Student: A phenylalanine on a helix lies amid the site this nanobody is modelled against, on a cysteine-rich CPCC domain-containing protein from Micromonosporaceae.

The target sequence is: MPIGECHGRLASVIEQSLDCCPCCAYRTGCTTCPVCFWTDDGQRDADAGAVAGGPNGDISLSDAQLNFAIYGASHPRYVDVVRPPRSDELP

The starting nanobody is: DVQLVESGGGLVQPGGSLRLSCAASGFSVGETNMGWFRQAPGKEREFIGAIFWVTDRIYYAVSEKGRFTISRDNSKNTLYLQMNSLRPEDTAVYYCAASLDLYTVRFRPEDIDYWGQGTLVTVSS

How do they meet?

Tutor: All structures and outcomes here are computed predictions, untested by experiment. That phenylalanine is the target's Phe68. The binder covers its helix with framework Phe47, CDR2 Phe52 and Tyr59, and CDR3 residues 105 to 108, while CDR2 also reaches neighbouring target loops.

Student: What if the binder takes valine 105 to glutamine and arginine 106 to tryptophan?

Tutor: Predicted affinity decreases. Val105 originally rests against the target's Phe68 and Pro85, and Arg106 against its Tyr71. This candidate cannot be placed reliably, so neither substitution can be singled out.

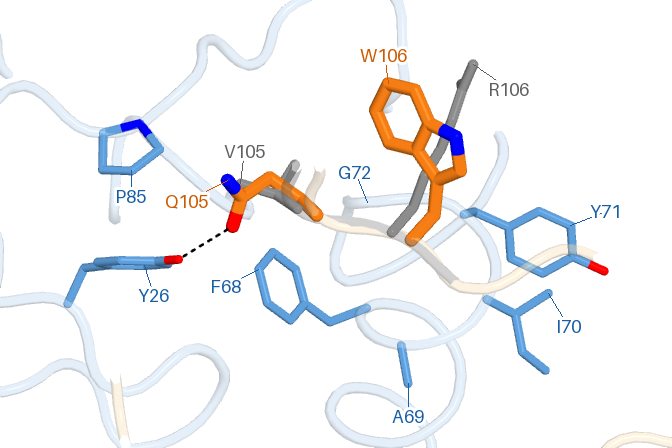
Valine 105 to glutamine and arginine 106 to tryptophan, with old side chains gray, new ones orange, and target residues including Phe68, Tyr71 and Pro85 blue. Only one of the repeated predictions is pictured each time, with dashes for its possible hydrogen bonds; the text goes by what most predictions agree on, which may be fewer bonds.

Student: And arginine 108 to tyrosine, also in CDR3?

Tutor: Expected affinity is about the same. Arginine lies against the target's Ile70, which tyrosine only grazes, so the ring offers no evident advantage.

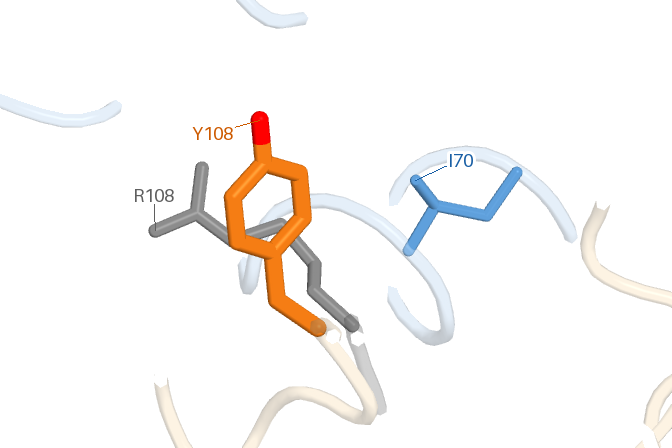
Arginine 108 to tyrosine, beside target Ile70.

Student: What about arginine 57 to tyrosine, in CDR2?

Tutor: That is expected to reduce affinity. Arg57 touches the target's Ala25 and forms a salt bridge with its Asp45. Neutral tyrosine cannot replace that charge pairing, which may be why no dependable binding arrangement emerges.

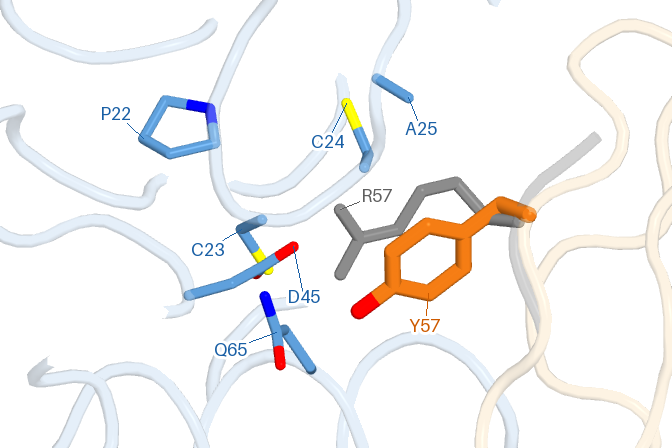
Arginine 57 to tyrosine, overlaid on the earlier design's pose near target Ala25, Asp45 and Gln65.

Student: How does phenylalanine 52 to methionine fare?

Tutor: Predicted affinity holds roughly level. Methionine gives up the ring's contact with target Ala69, and binder Val54 leaves target Leu90. Binder Arg57 gains a hydrogen bond to the backbone of target Pro22, perhaps compensating.

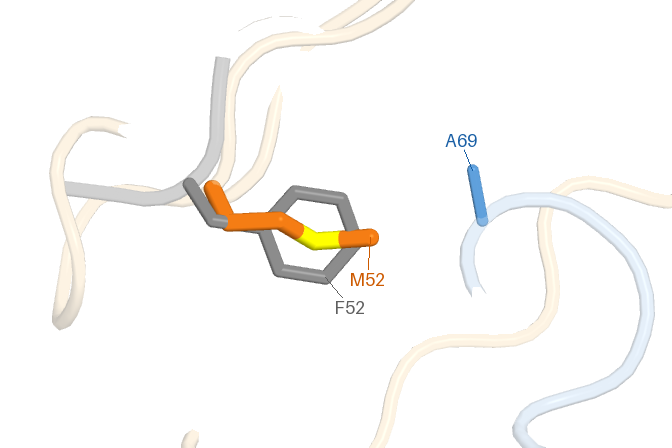
Phenylalanine 52 to methionine, beside target Ala69.

Student: Arginine 106 to tyrosine?

Tutor: There is little change in predicted affinity. Tyrosine keeps the contact with target Tyr71 and also reaches Gly72, without apparent benefit.

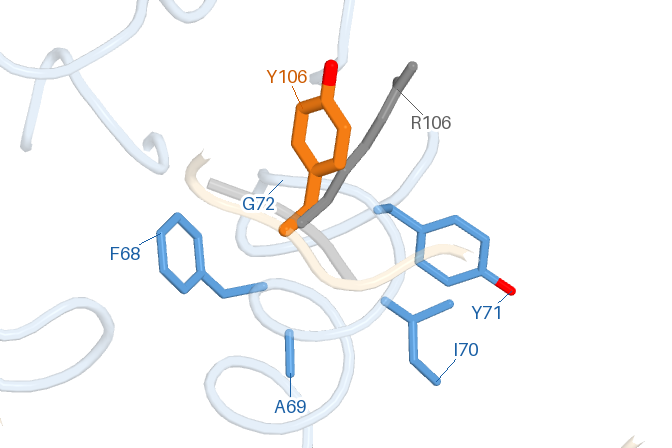
Arginine 106 to tyrosine, near target Tyr71 and Gly72.

Student: Suppose arginine 57 to leucine comes with arginine 106 to asparagine.

Tutor: The pair is expected to reduce affinity, and its placement is uncertain. Leucine cannot keep the salt bridge to target Asp45, a plausible cause, though replacing the arginine beside target Tyr71 could contribute.

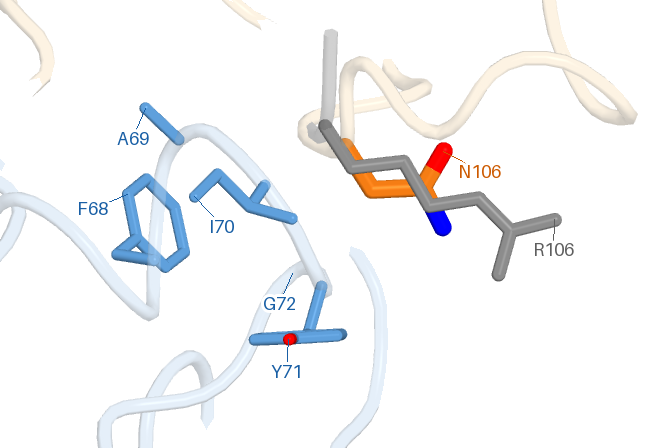
Arginine 106 to asparagine, near target Ile70 and Tyr71.

Student: And threonine 55 to arginine with arginine 57 to isoleucine?

Tutor: Predicted affinity decreases, with no trustworthy structure to inspect. Thr55 originally nestles against the target's Ala25, Tyr26 and Pro91. A long arginine may crowd that spot, while isoleucine removes the charge facing target Asp45.

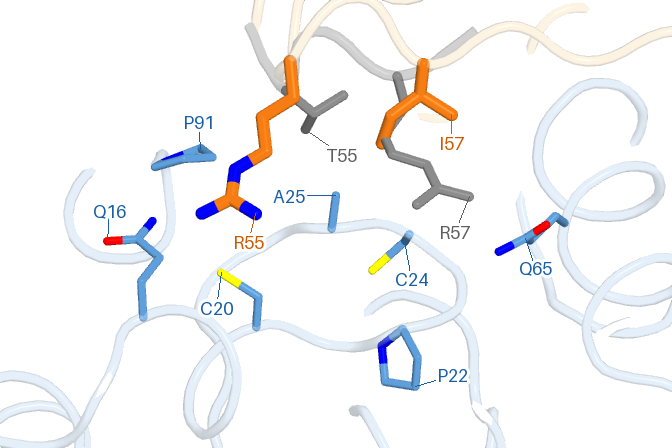
Threonine 55 to arginine and arginine 57 to isoleucine, near target Ala25, Gln65 and Pro91.

Student: What does arginine 106 to serine do?

Tutor: It leaves expected affinity essentially unchanged. Even small serine still meets target Tyr71, suggesting that this position needs neither length nor positive charge.

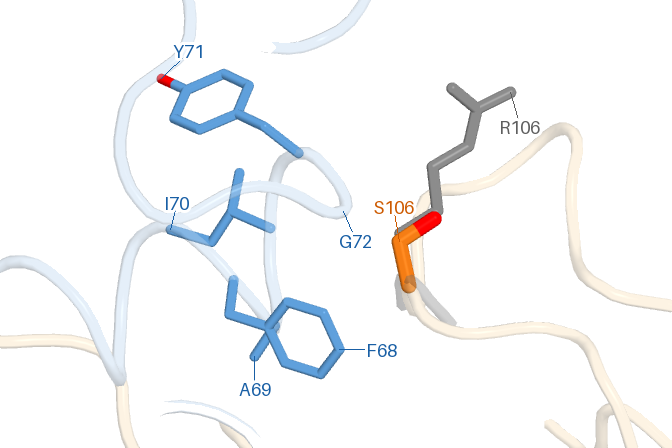
Arginine 106 to serine, near target Tyr71 and Gly72.

Student: How about tyrosine 59 to phenylalanine with valine 105 to serine?

Tutor: Together they are expected to reduce affinity. Tyr59 hydrogen-bonds to the backbone of target Cys23 and lies against Gln65, Phe68 and Ala69. Phenylalanine lacks the hydroxyl for that bond, and serine brings polarity to a nonpolar patch. Either could matter, as the new complex is unresolved.

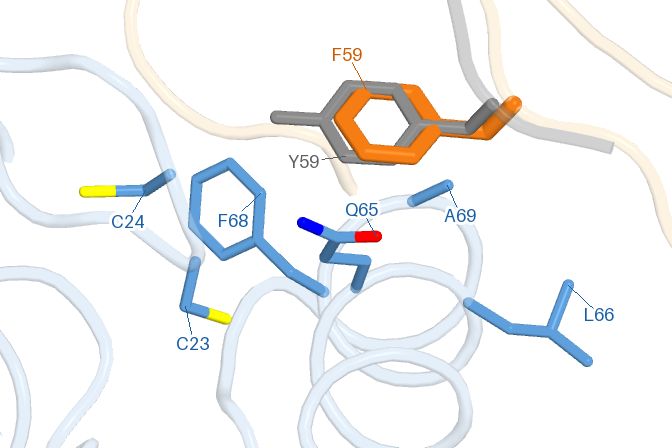
Tyrosine 59 to phenylalanine, near target Cys23, Gln65 and Phe68.

Student: And tyrosine 59 to asparagine with arginine 106 to tyrosine?

Tutor: Predicted affinity decreases, so the starting design remains the running best. No reliable arrangement is found. Since Tyr106 alone is tolerated, the likelier cause is losing Tyr59's ring and its reach to target Cys23.

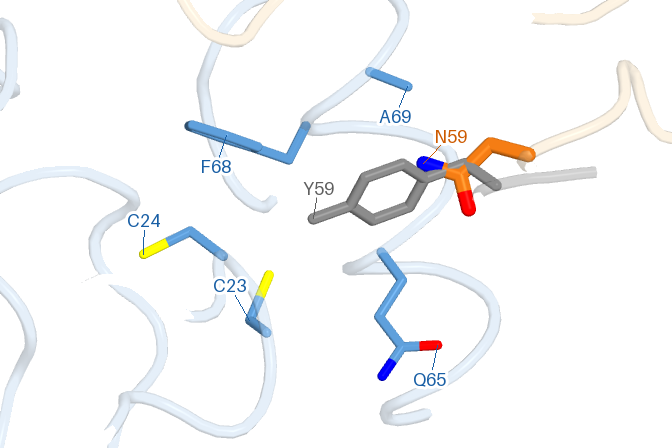
Tyrosine 59 to asparagine, near target Cys23, Phe68 and Ala69.

Student: What happens with tyrosine 103 to glycine and valine 105 to alanine, in CDR3?

Tutor: Predicted affinity increases greatly, and this candidate becomes the running best. Tyr103 only skims the target's Pro84, Pro85, Ser87 and Leu90, and glycine just brushes Tyr26 and Pro85. Alanine trades valine's packing for faint contact with target Phe68 and Ala69.

The gains appear elsewhere: binder Phe52 meets target Phe68, binder Arg108 meets target Tyr71, and binder Phe107 adds a hydrogen bond between its backbone and that of target Ile70. Less bulk may let the loop settle closer, though this pair alone cannot show which substitution helps.

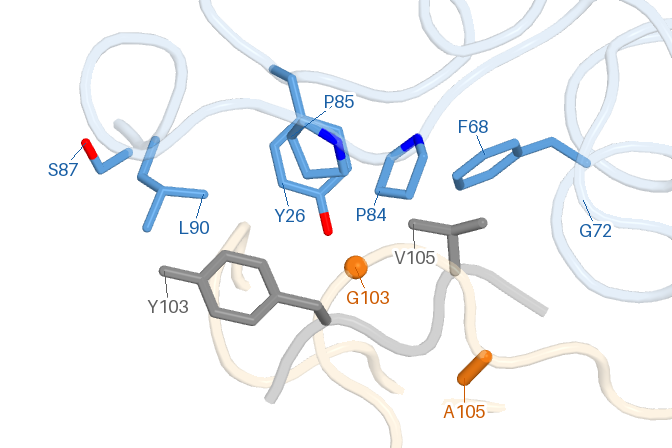
Tyrosine 103 to glycine and valine 105 to alanine, near target Tyr26, Phe68 and Pro85.

Student: From there, what about glycine 103 to tyrosine?

Tutor: Restoring tyrosine is expected to enhance affinity, and it is carried forward. Where glycine makes only glancing contact, Tyr103 now forms a backbone hydrogen bond to target Tyr26 and presses against Pro85 and Leu90. The running best differs from the start only by Ala105, so the earlier gain traces to alanine, which seems to let Tyr103 engage too.

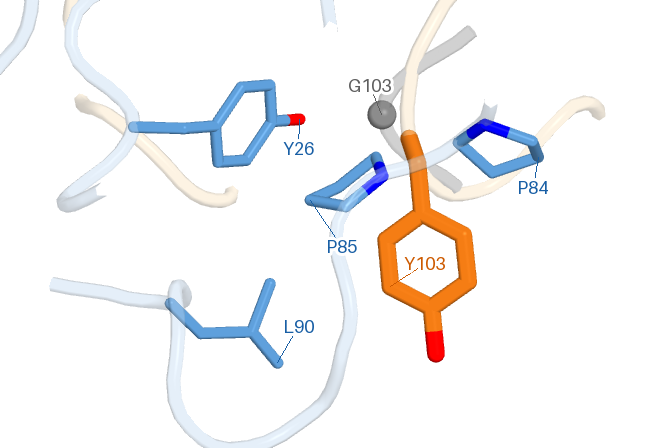
Glycine 103 to tyrosine, among target Tyr26, Pro85 and Leu90.

Student: And serine 99 to leucine with alanine 105 to proline?

Tutor: Predicted affinity decreases sharply. Neither residue at CDR3 position 99 holds a target contact. Proline meets target Phe68 and some peripheral contacts form, but binder Phe52 and Thr104 lose Phe68, and Tyr103 loses its bond to target Tyr26. Proline's constrained backbone might distort the loop, although leucine could share the blame.

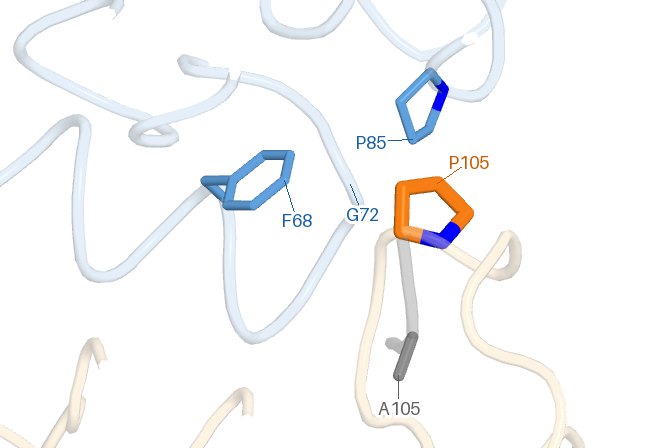
Alanine 105 to proline, near target Phe68, Gly72 and Pro85.

Student: What of phenylalanine 52 to alanine with aspartate 56 to glycine?

Tutor: This candidate is expected to reduce affinity greatly, and it has no dependable placement. Alanine removes the ring covering target Phe68 and Ala69. Asp56 has no lasting target contact, but glycine there could loosen CDR2.

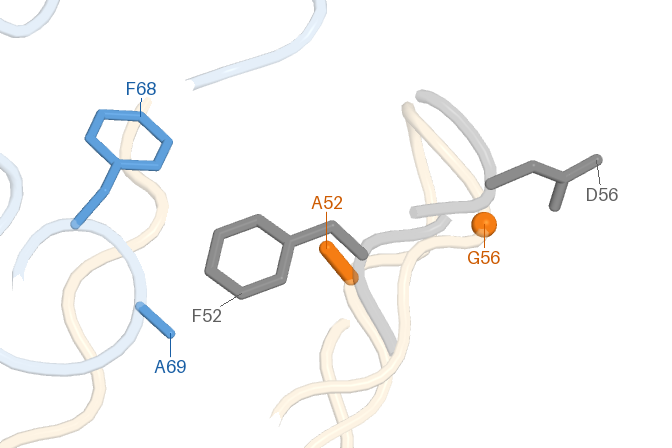
Phenylalanine 52 to alanine and aspartate 56 to glycine, with target Phe68 and Ala69.

Student: How does serine 99 to leucine do alone?

Tutor: Predicted affinity decreases, though less than when proline accompanies it. Position 99 still makes no steady contact, yet binder Tyr103 again loses its bond to target Tyr26, and binder Thr104 leaves target Phe68. The effect is probably indirect, through the shape of CDR3.

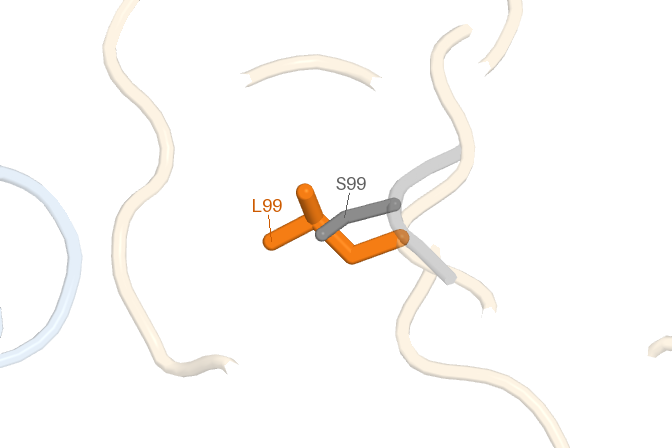
Serine 99 to leucine, with no target residue close enough to draw.

Student: And tyrosine 103 to valine with arginine 108 to isoleucine?

Tutor: A large decrease in affinity is predicted. Valine keeps the backbone bond to target Tyr26 and the contact with Pro85, but misses Leu90. Isoleucine retains target Ile70 but not Tyr71. Binder Phe47 also loses target Ala69, and Thr104 loses target Phe68. Both shorter, branched side chains may lack reach, but their effects cannot be separated.

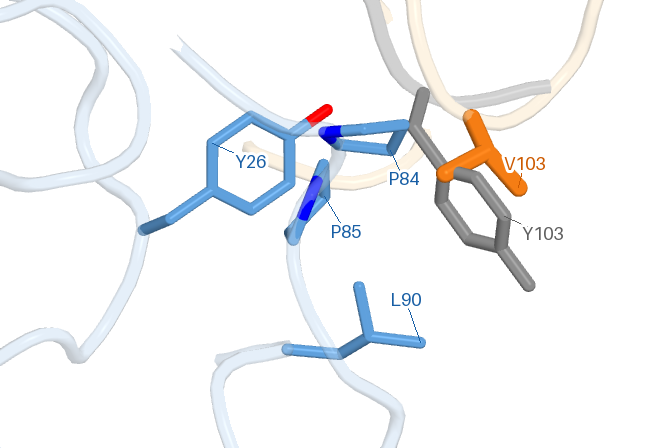
Tyrosine 103 to valine, near target Tyr26, Pro85 and Leu90.

Student: Which design comes out best overall?

Tutor: The one carrying only valine 105 to alanine, with predicted affinity far above that of the start.

Its sequence is: DVQLVESGGGLVQPGGSLRLSCAASGFSVGETNMGWFRQAPGKEREFIGAIFWVTDRIYYAVSEKGRFTISRDNSKNTLYLQMNSLRPEDTAVYYCAASLDLYTARFRPEDIDYWGQGTLVTVSS

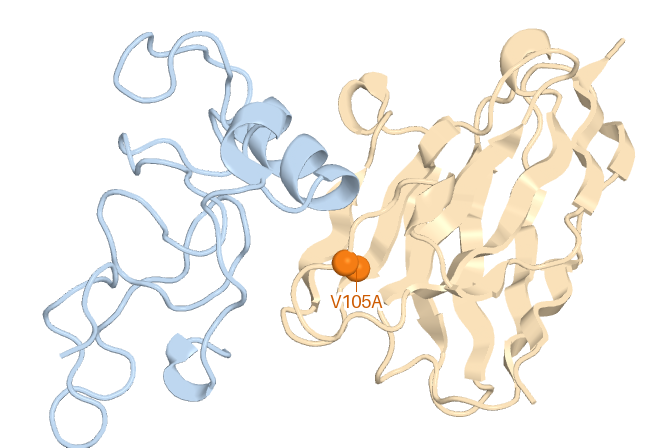
The whole final complex, with the target pale blue, the binder pale orange and the valine 105 to alanine substitution as orange spheres.

Student: So what does this target want from a binder?

Tutor: The predictions favor close coverage of the target helix from Gln65 to Tyr71. The binder supplies aromatic rings at 47, 52 and 59, contacts from Thr104 and Arg108, and backbone hydrogen bonds from Phe107. Small alanine at 105 appears to let these fit together. Toward the target's loops, the predictions favor keeping compact Thr55, positive Arg57 opposite Asp45, Tyr59's hydrogen bond to Cys23, and Tyr103's ring against Pro85 and Leu90.

In the starting design, binder position 106 tolerates serine or tyrosine, 108 tyrosine, and 52 methionine, all without gain. The predictions argue against removing the charge at 57 or putting bulky leucine at 99. More tentatively, since these come from paired substitutions, they disfavor replacing Tyr59, placing proline at 105, trimming 52 to alanine, and shortening 103 and 108 together.